# Substitutions in a minibinder against a Pseudonocardia MxaD family protein

The target was an MxaD family protein from Pseudonocardia.

Target sequence: MATLRKDVVLGADAADVWDALRDFTAVHQRLCPGVLVDSRPGPGGRLVTFAAGPVVDETLVAVEPEERRLVYAVAESPFPFAHHQASMQVFPSEMGSRLVWITDLLPDDLAPDVSTLMEEGAAAMRRVFPVPGDH

Starting binder: SAAAVFRKLYYKLAKSVSPKKALKFVKRNFEVLKEILENRDDLSDETKEELKEAIEFLEKMIEELEKKLQ

In silico complex, binder last:
């Protein structure tokens, strides 16, 4: 199993970032605009559409408000996953907040491609919640 | 790029499942993208261009998969 981790430093308070994160079907507007073009409700989750083209079904696995933590999994996608689960958790930090994004996946050889897509998502989050003085 | 990753993964998908199953996946993806492009009025020109390129790719892939099923 491959495990990917991105620590994303954001310029908004943890509560504000969590409010955007927990609004599950607004991810294309509130968290990853530009990278995602659409999100709509689906059975047990959401259907997300990347501007680059993929349509991905995601299951909402857990919402832990006291921990500002959300867990989701890919149900159907162009990724030939044997296993996929991801978590996003938001922590307070001196710059505002830090979002820890962890993805566990099989088969391992998909990890570089998924890492690239996660980095695109992280960049979008930084644009929504810029750290002051960051250009 | 995300587009390059996307295209690579669709070809991986076509190798990992039957052509019939892959075609079903790709056709749904194609129809969703067309609906978004046709019905949304809030898309940037850049996003519209990305979606058009993705639609063209999926259309080509549908043709390739349909040939395999003949």
């Amino acid at each position: 199993m491959a495990t990917l981790r991105k620590d994303v430093v954001l310029g908004a308070d943890a509560a504000d970032v969590w409010d955007a994160l927990r609004d599950f079907t607004a991810v294309h507007q509130r968290l990853c605009p530009g990278v995602l073009v659409d999100s709509r409700p689906g059975p047990g989750g959401r259907l997300v559409t990347f501007a680059a083209g993929p349509v991905v079904d995601e299951t909402l696995v857990a919402v832990e408000p006291e921990e500002r933590r959300l867990v989701y999994a890919v149900a159907e996608s162009p990724f030939p996953f044997a296993h996929h689960q991801a978590s996003m958790q938001v922590f307070p930090s001196e710059m505002g907040s830090r979002l820890v994004w962890i993805t566990d996946l099989l088969p391992d050889d998909l990890a570089p491609d998924v890492s690239t897509l996660m980095e695109e998502g992280a960049a979008a989050m930084r644009r929504v919640f810029p750290v002051p003085g960051d250009h | 790029s995300a587009a390059a990753v996307f295209r690579k993964l669709y070809y991986k998908l076509a190798k990992s499942v039957s052509p019939k199953k892959a075609l079903k996946f790709v056709k749904r993806n194609f129809e969703v993208l067309k609906e978004i492009l046709e019905n949304r009025d809030d898309l940037s020109d850049e996003t519209k261009e990305e979606l058009k390129e993705a639609i063209e790719f999926l259309e080509k892939m549908i043709e390739e998969l349909e040939k395999k099923l003949q």

All structures and effects on binding were predicted by computation, not measured.

Mutant 1. With Ile36Val, the binder was predicted to underperform the starting design, which remained the baseline. On helix 2, Ile36 had rested against target Val37, Asp38 and Thr49, whereas valine reached only Asp38. Binder Thr47 also lost touch with target Val37. Valine was probably too short to cover this stretch of strand.

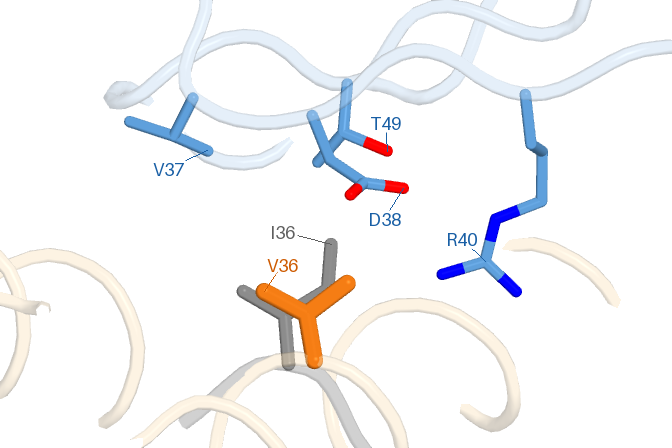
Ile36Val, with the old side chain in gray, the new one in orange, and target Val37, Asp38, Arg40 and Thr49 in blue. Throughout, dashed lines are the polar contacts of just the one model drawn; the text counts only contacts that most of the models share.

Mutant 2. The computed effect of Ala3Asn, Glu35Asp and Arg40Gln was a decrease in binding. Ala3 had grazed target Ala52, and asparagine found no steady partner. Asp35 preserved the salt bridge to the target's Arg40. In the binder's loop, Gln40 still hydrogen-bonded to the backbone of target Val37, but the salt bridge to Asp38 became a hydrogen bond. Losing that charge pair was a plausible cause, though it was not tested alone.

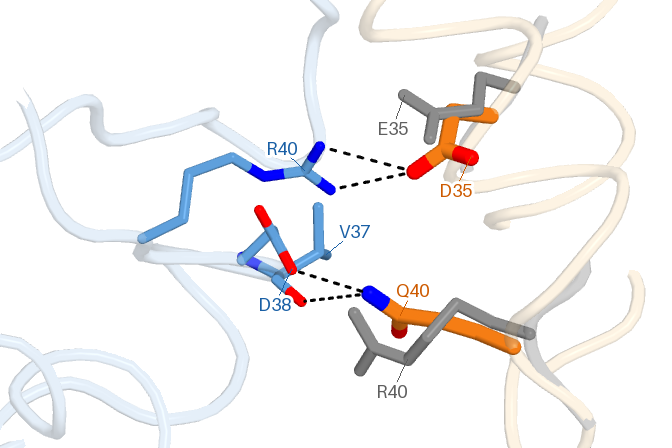
Binder substitutions Arg40Gln and Glu35Asp beside target Val37, Asp38 and Arg40.

Mutant 3. Arg28Val gave a binder predicted to bind more weakly than the baseline. The arginine had reached from helix 2 to form a salt bridge with target Asp57, while valine made no lasting contact. Binder Phe25, Asn29 and Thr47 also lost contacts with target Glu76, Gly53 and Val37, respectively. A short, β-branched residue, poorly suited to a helix, may have altered how the binder sat.

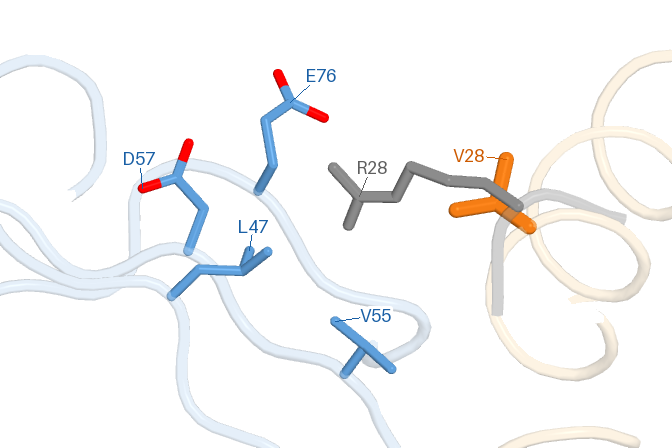
Arg28Val with target Leu47, Val55, Asp57 and Glu76.

Mutant 4. For predicted binding, Ala3Pro was about neutral, and it was not kept. Proline settled against target Ala52, which alanine had only brushed. The first turn of a helix often tolerates proline, but the closer contact brought no evident benefit.

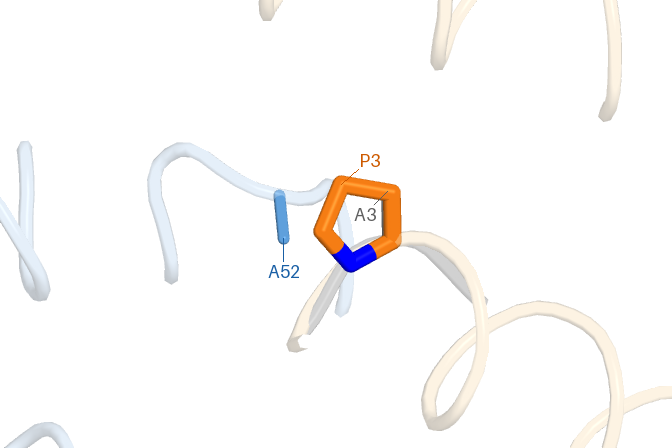
Ala3Pro beside target Ala52.

Mutant 5. In this binder, Leu33Asn boosted predicted binding and entered the baseline. Leucine on helix 2 had simply lain against target Gly53; asparagine did so too and hydrogen-bonded to its backbone. Glycine leaves its main chain accessible, which may have suited a polar partner. Binder Asn29 gave up its own bond to Gly53, while binder Leu9 and Glu50 gained contacts with target Asp113 and Ala52, respectively.

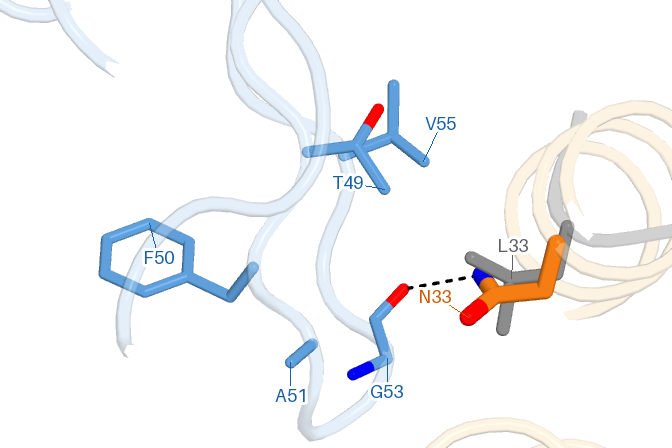
Leu33Asn with target Thr49, Phe50, Ala51, Gly53 and Val55.

Mutant 6. Ile36Leu, Arg40His and Glu50Phe together seemed to hurt modelled binding badly. Leu36 kept target Asp38 and Thr49 but lost Val37. His40 made neither arginine's backbone bond to target Val37 nor its salt bridge to Asp38. On helix 3, Phe50 only skimmed target Ala51, where glutamate had lain against Ala51 and Ala52. Binder Phe6, Asn29 and Leu51 shed contacts too, and the damage could not be assigned to any one substitution.

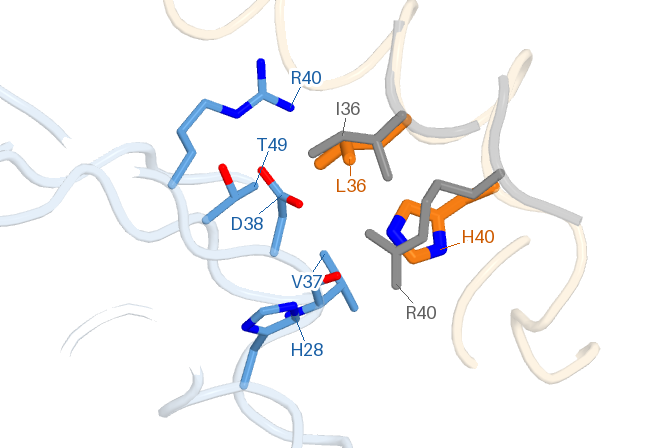
Ile36Leu and Arg40His with target His28, Val37, Asp38, Arg40 and Thr49.

Mutant 7. With Val32Ser included, the binder was expected to fall short of the baseline. Val32 on helix 2 had made a hydrophobic contact with target Val55. Serine scarcely reached Val55 or Thr49, and binder Glu50 lost target Ala52. A small polar side chain was apparently a poor match for that nonpolar surface.

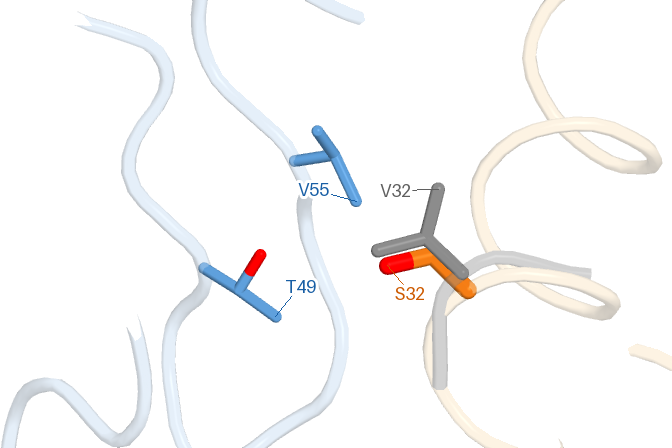
Val32Ser beside target Thr49 and Val55.

Mutant 8. The predicted change for Phe25Tyr, Arg28His and Asn29Ser, all on helix 2, was a large decrease in binding. Tyr25 hydrogen-bonded to target Glu76 and kept Ser77 but lost Pro78. His28 exchanged the salt bridge with target Asp57 for contact with Val55. Ser29 lost asparagine's backbone bond to target Val55 and its close fit against Pro54 and Val55. Helix 1 gained contacts with target Glu120 and Phe79 but loosened around Asp113, so no single cause stood out.

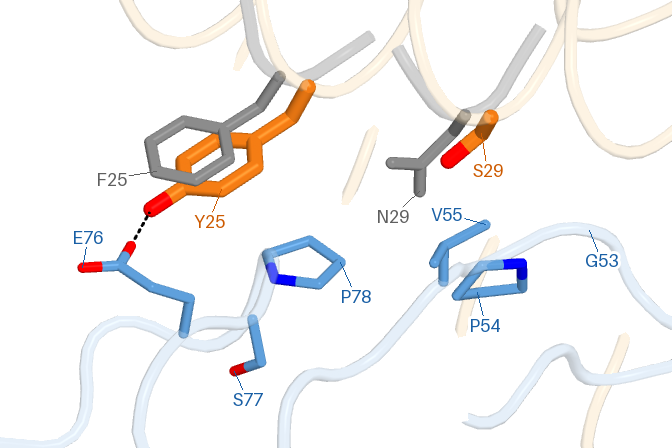
Phe25Tyr and Asn29Ser with target Gly53 to Val55 and Glu76 to Pro78.

Mutant 9. Asn29Asp gave a binder predicted to bind more strongly, and it became the baseline. Aspartate stayed against target Pro54 and Val55 but dropped the hydrogen bond to the Val55 backbone. Binder Arg28 now bonded to that backbone and leaned on Val55. The carboxylate may have helped position the neighbouring arginine.

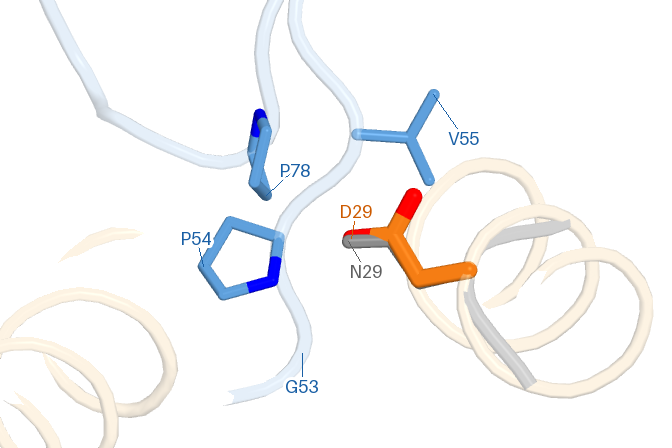
Asn29Asp with target Gly53, Pro54, Val55 and Pro78.

Mutant 10. For predicted binding, Tyr10Glu was severely detrimental. The tyrosine on helix 1 had spanned target Pro54 and Pro78, whereas glutamate retained only Pro78. Binder Lys12 also lost its salt bridge to target Asp113. Aromatic rings stack well on prolines, and putting a charge in that nonpolar setting probably added a desolvation cost.

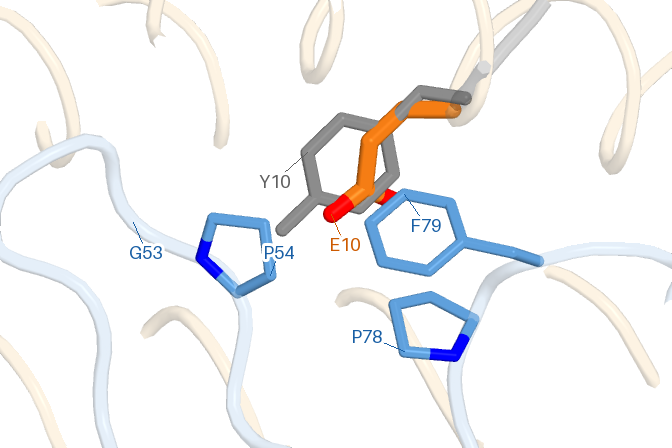
Tyr10Glu with target Gly53, Pro54, Pro78 and Phe79.

Mutant 11. In this binder, Arg28Met hardly altered predicted binding and was not kept. Methionine lost arginine's contacts with target Val55 and Asp57, and binder Glu35 lost its salt bridge to target Arg40. The contacts did not explain this tolerance. Valine's earlier penalty might have reflected shape or helix preference more than charge, although the baseline had since changed.

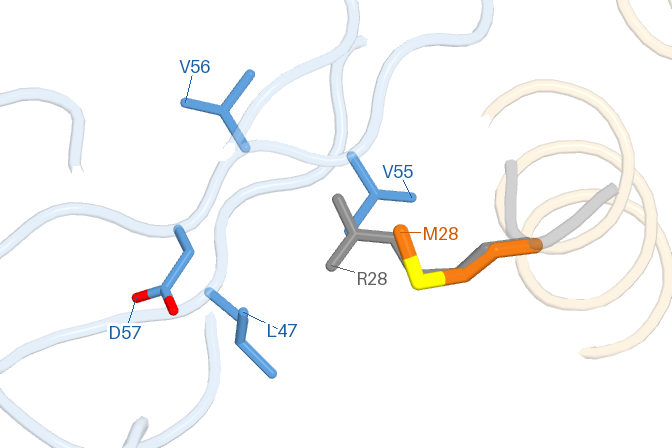
Arg28Met with target Leu47, Val55, Val56 and Asp57.

Mutant 12. Phe25Met seemed neutral for modelled binding, and the baseline stood. Phenylalanine had covered target Glu76, Ser77 and Pro78, while methionine touched only Ser77. The ring's wider coverage apparently contributed little.

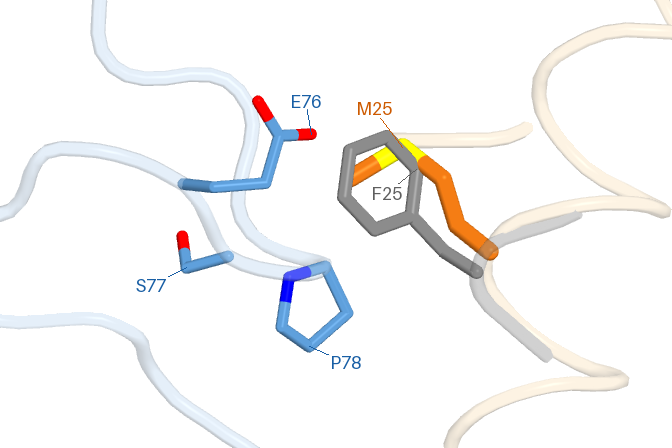
Phe25Met beside target Glu76, Ser77 and Pro78.

Mutant 13. With Leu13Met, the binder was predicted to outbind the baseline, and the substitution was carried forward. Both side chains reached from helix 1 to target Pro78. Flexible, unbranched methionine may have fitted the proline better, but the unchanged contacts offered no explanation.

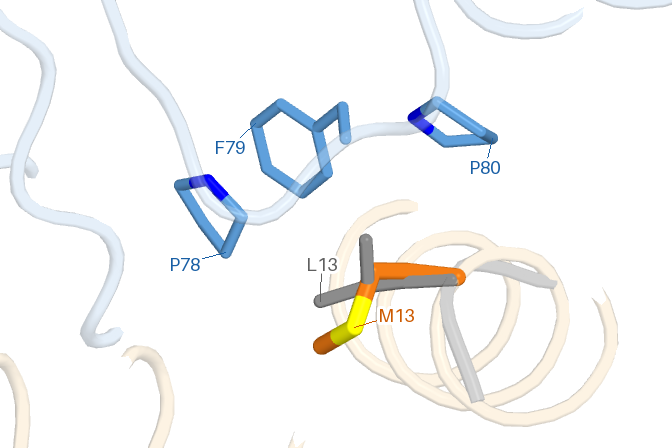
Leu13Met beside target Pro78, Phe79 and Pro80.

Mutant 14. The computed change in binding for Val5Thr, Phe6Met and Asn33Leu was negligible, and none was kept. Thr5 retained valine's contacts with target Asp113, Thr116 and Leu117. Met6 occupied phenylalanine's place among target Phe50, Ala52, Pro54, Phe79 and Leu117. Leu33 lost the backbone bond to target Gly53, but binder Tyr10 picked one up there, and binder Ala2 and Lys12 gained contacts with target Glu120 and Asp109, respectively. These gains may have offset the return to leucine.

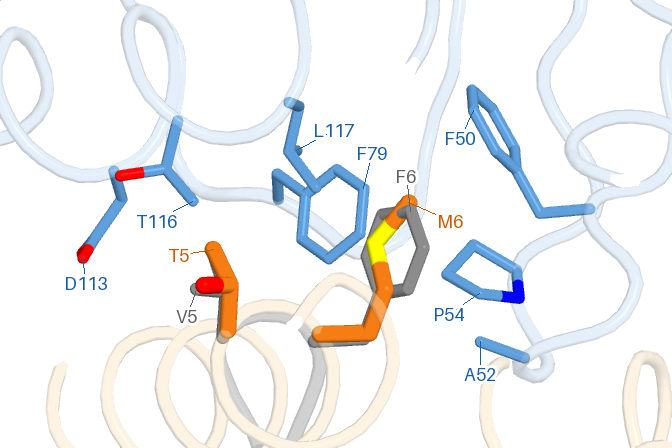
Phe6Met and Val5Thr with target Phe50, Ala52, Pro54, Phe79, Asp113, Thr116 and Leu117.

Mutant 15. Phe25Tyr alone gave a binder predicted to bind about as strongly as the baseline, which stayed in place. Tyrosine remained against target Ser77 and Pro78 and hydrogen-bonded to Glu76, while binder Arg28 lost its hold on target Val55. The gain and loss may have cancelled.

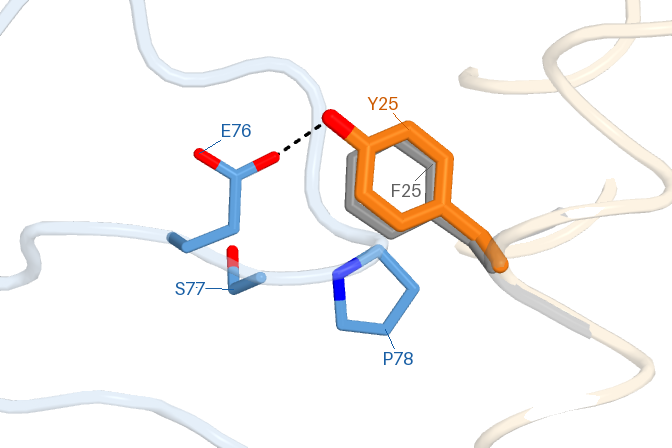
Phe25Tyr beside target Glu76, Ser77 and Pro78.

Mutant 16. For predicted binding, Lys12Gln, Phe25Tyr and Asn33Lys were jointly beneficial, and all were kept. Gln12 gave up the salt bridge to target Asp113 and only grazed Leu110, while Tyr25 again bonded to target Glu76. Lys33 hydrogen-bonded to the backbone of target Phe50, Ala51 and Gly53, where asparagine had bonded only to Gly53. Binder Phe6 and Glu50 gained contacts, whereas Tyr10, Arg28 and Asp29 lost some. An ammonium group suits clustered backbone carbonyls, and Phe25Tyr alone had been neutral, so Lys33 was a plausible contributor, but its effect was never isolated.

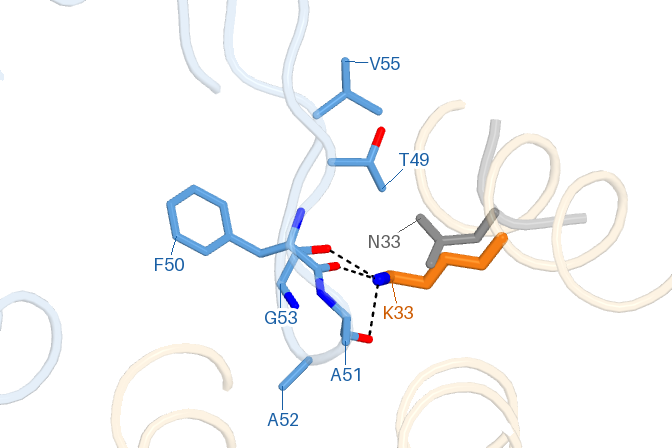
Asn33Lys with target Thr49 to Gly53 and Val55.

Mutant 16 was the best design overall, with a confidently modelled interface and far better predicted binding than the start. It carried Lys12Gln, Leu13Met, Phe25Tyr, Asn29Asp and Leu33Lys.

Final binder: SAAAVFRKLYYQMAKSVSPKKALKYVKRDFEVKKEILENRDDLSDETKEELKEAIEFLEKMIEELEKKLQ

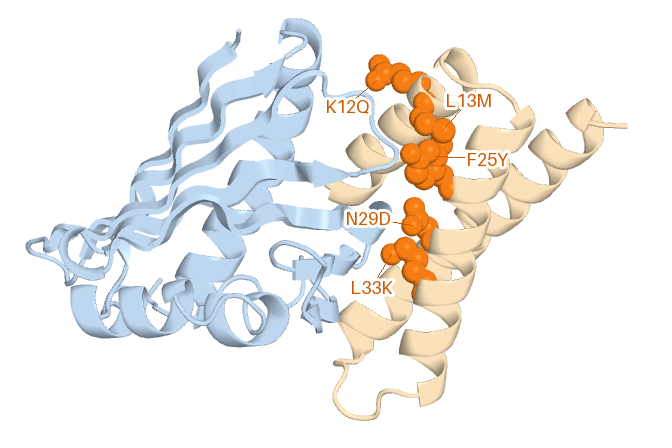
The final complex, with the target in pale blue, the binder in pale orange and the side chains that differ from the start as orange spheres.

On helix 1, the predictions favored a nonpolar face. Binder Phe6 sat among target Phe50, Pro54, Phe79 and Leu117, flanked by Val5 and Leu9, with aromatic Tyr10 against target Pro54 and Met13 against Pro78. On helix 2, they favored aspartate at 29 and a hydrogen-bond donor at 33 facing the target backbone from Phe50 to Gly53. They also preferred hydrophobic side chains of sufficient size, with Val32 on target Val55 and Ile36 on target Val37 and Thr49. Binder Arg40, paired with target Asp38, looked worth keeping, though it was only replaced in combinations.

Position 25 accepted phenylalanine, tyrosine or methionine, and the salt bridges from binder positions 12 and 28 appeared dispensable. The single changes that the predictions argued against were shortening Ile36, putting serine at 32 or valine at 28 and, most strongly, replacing the ring of Tyr10 with a carboxylate.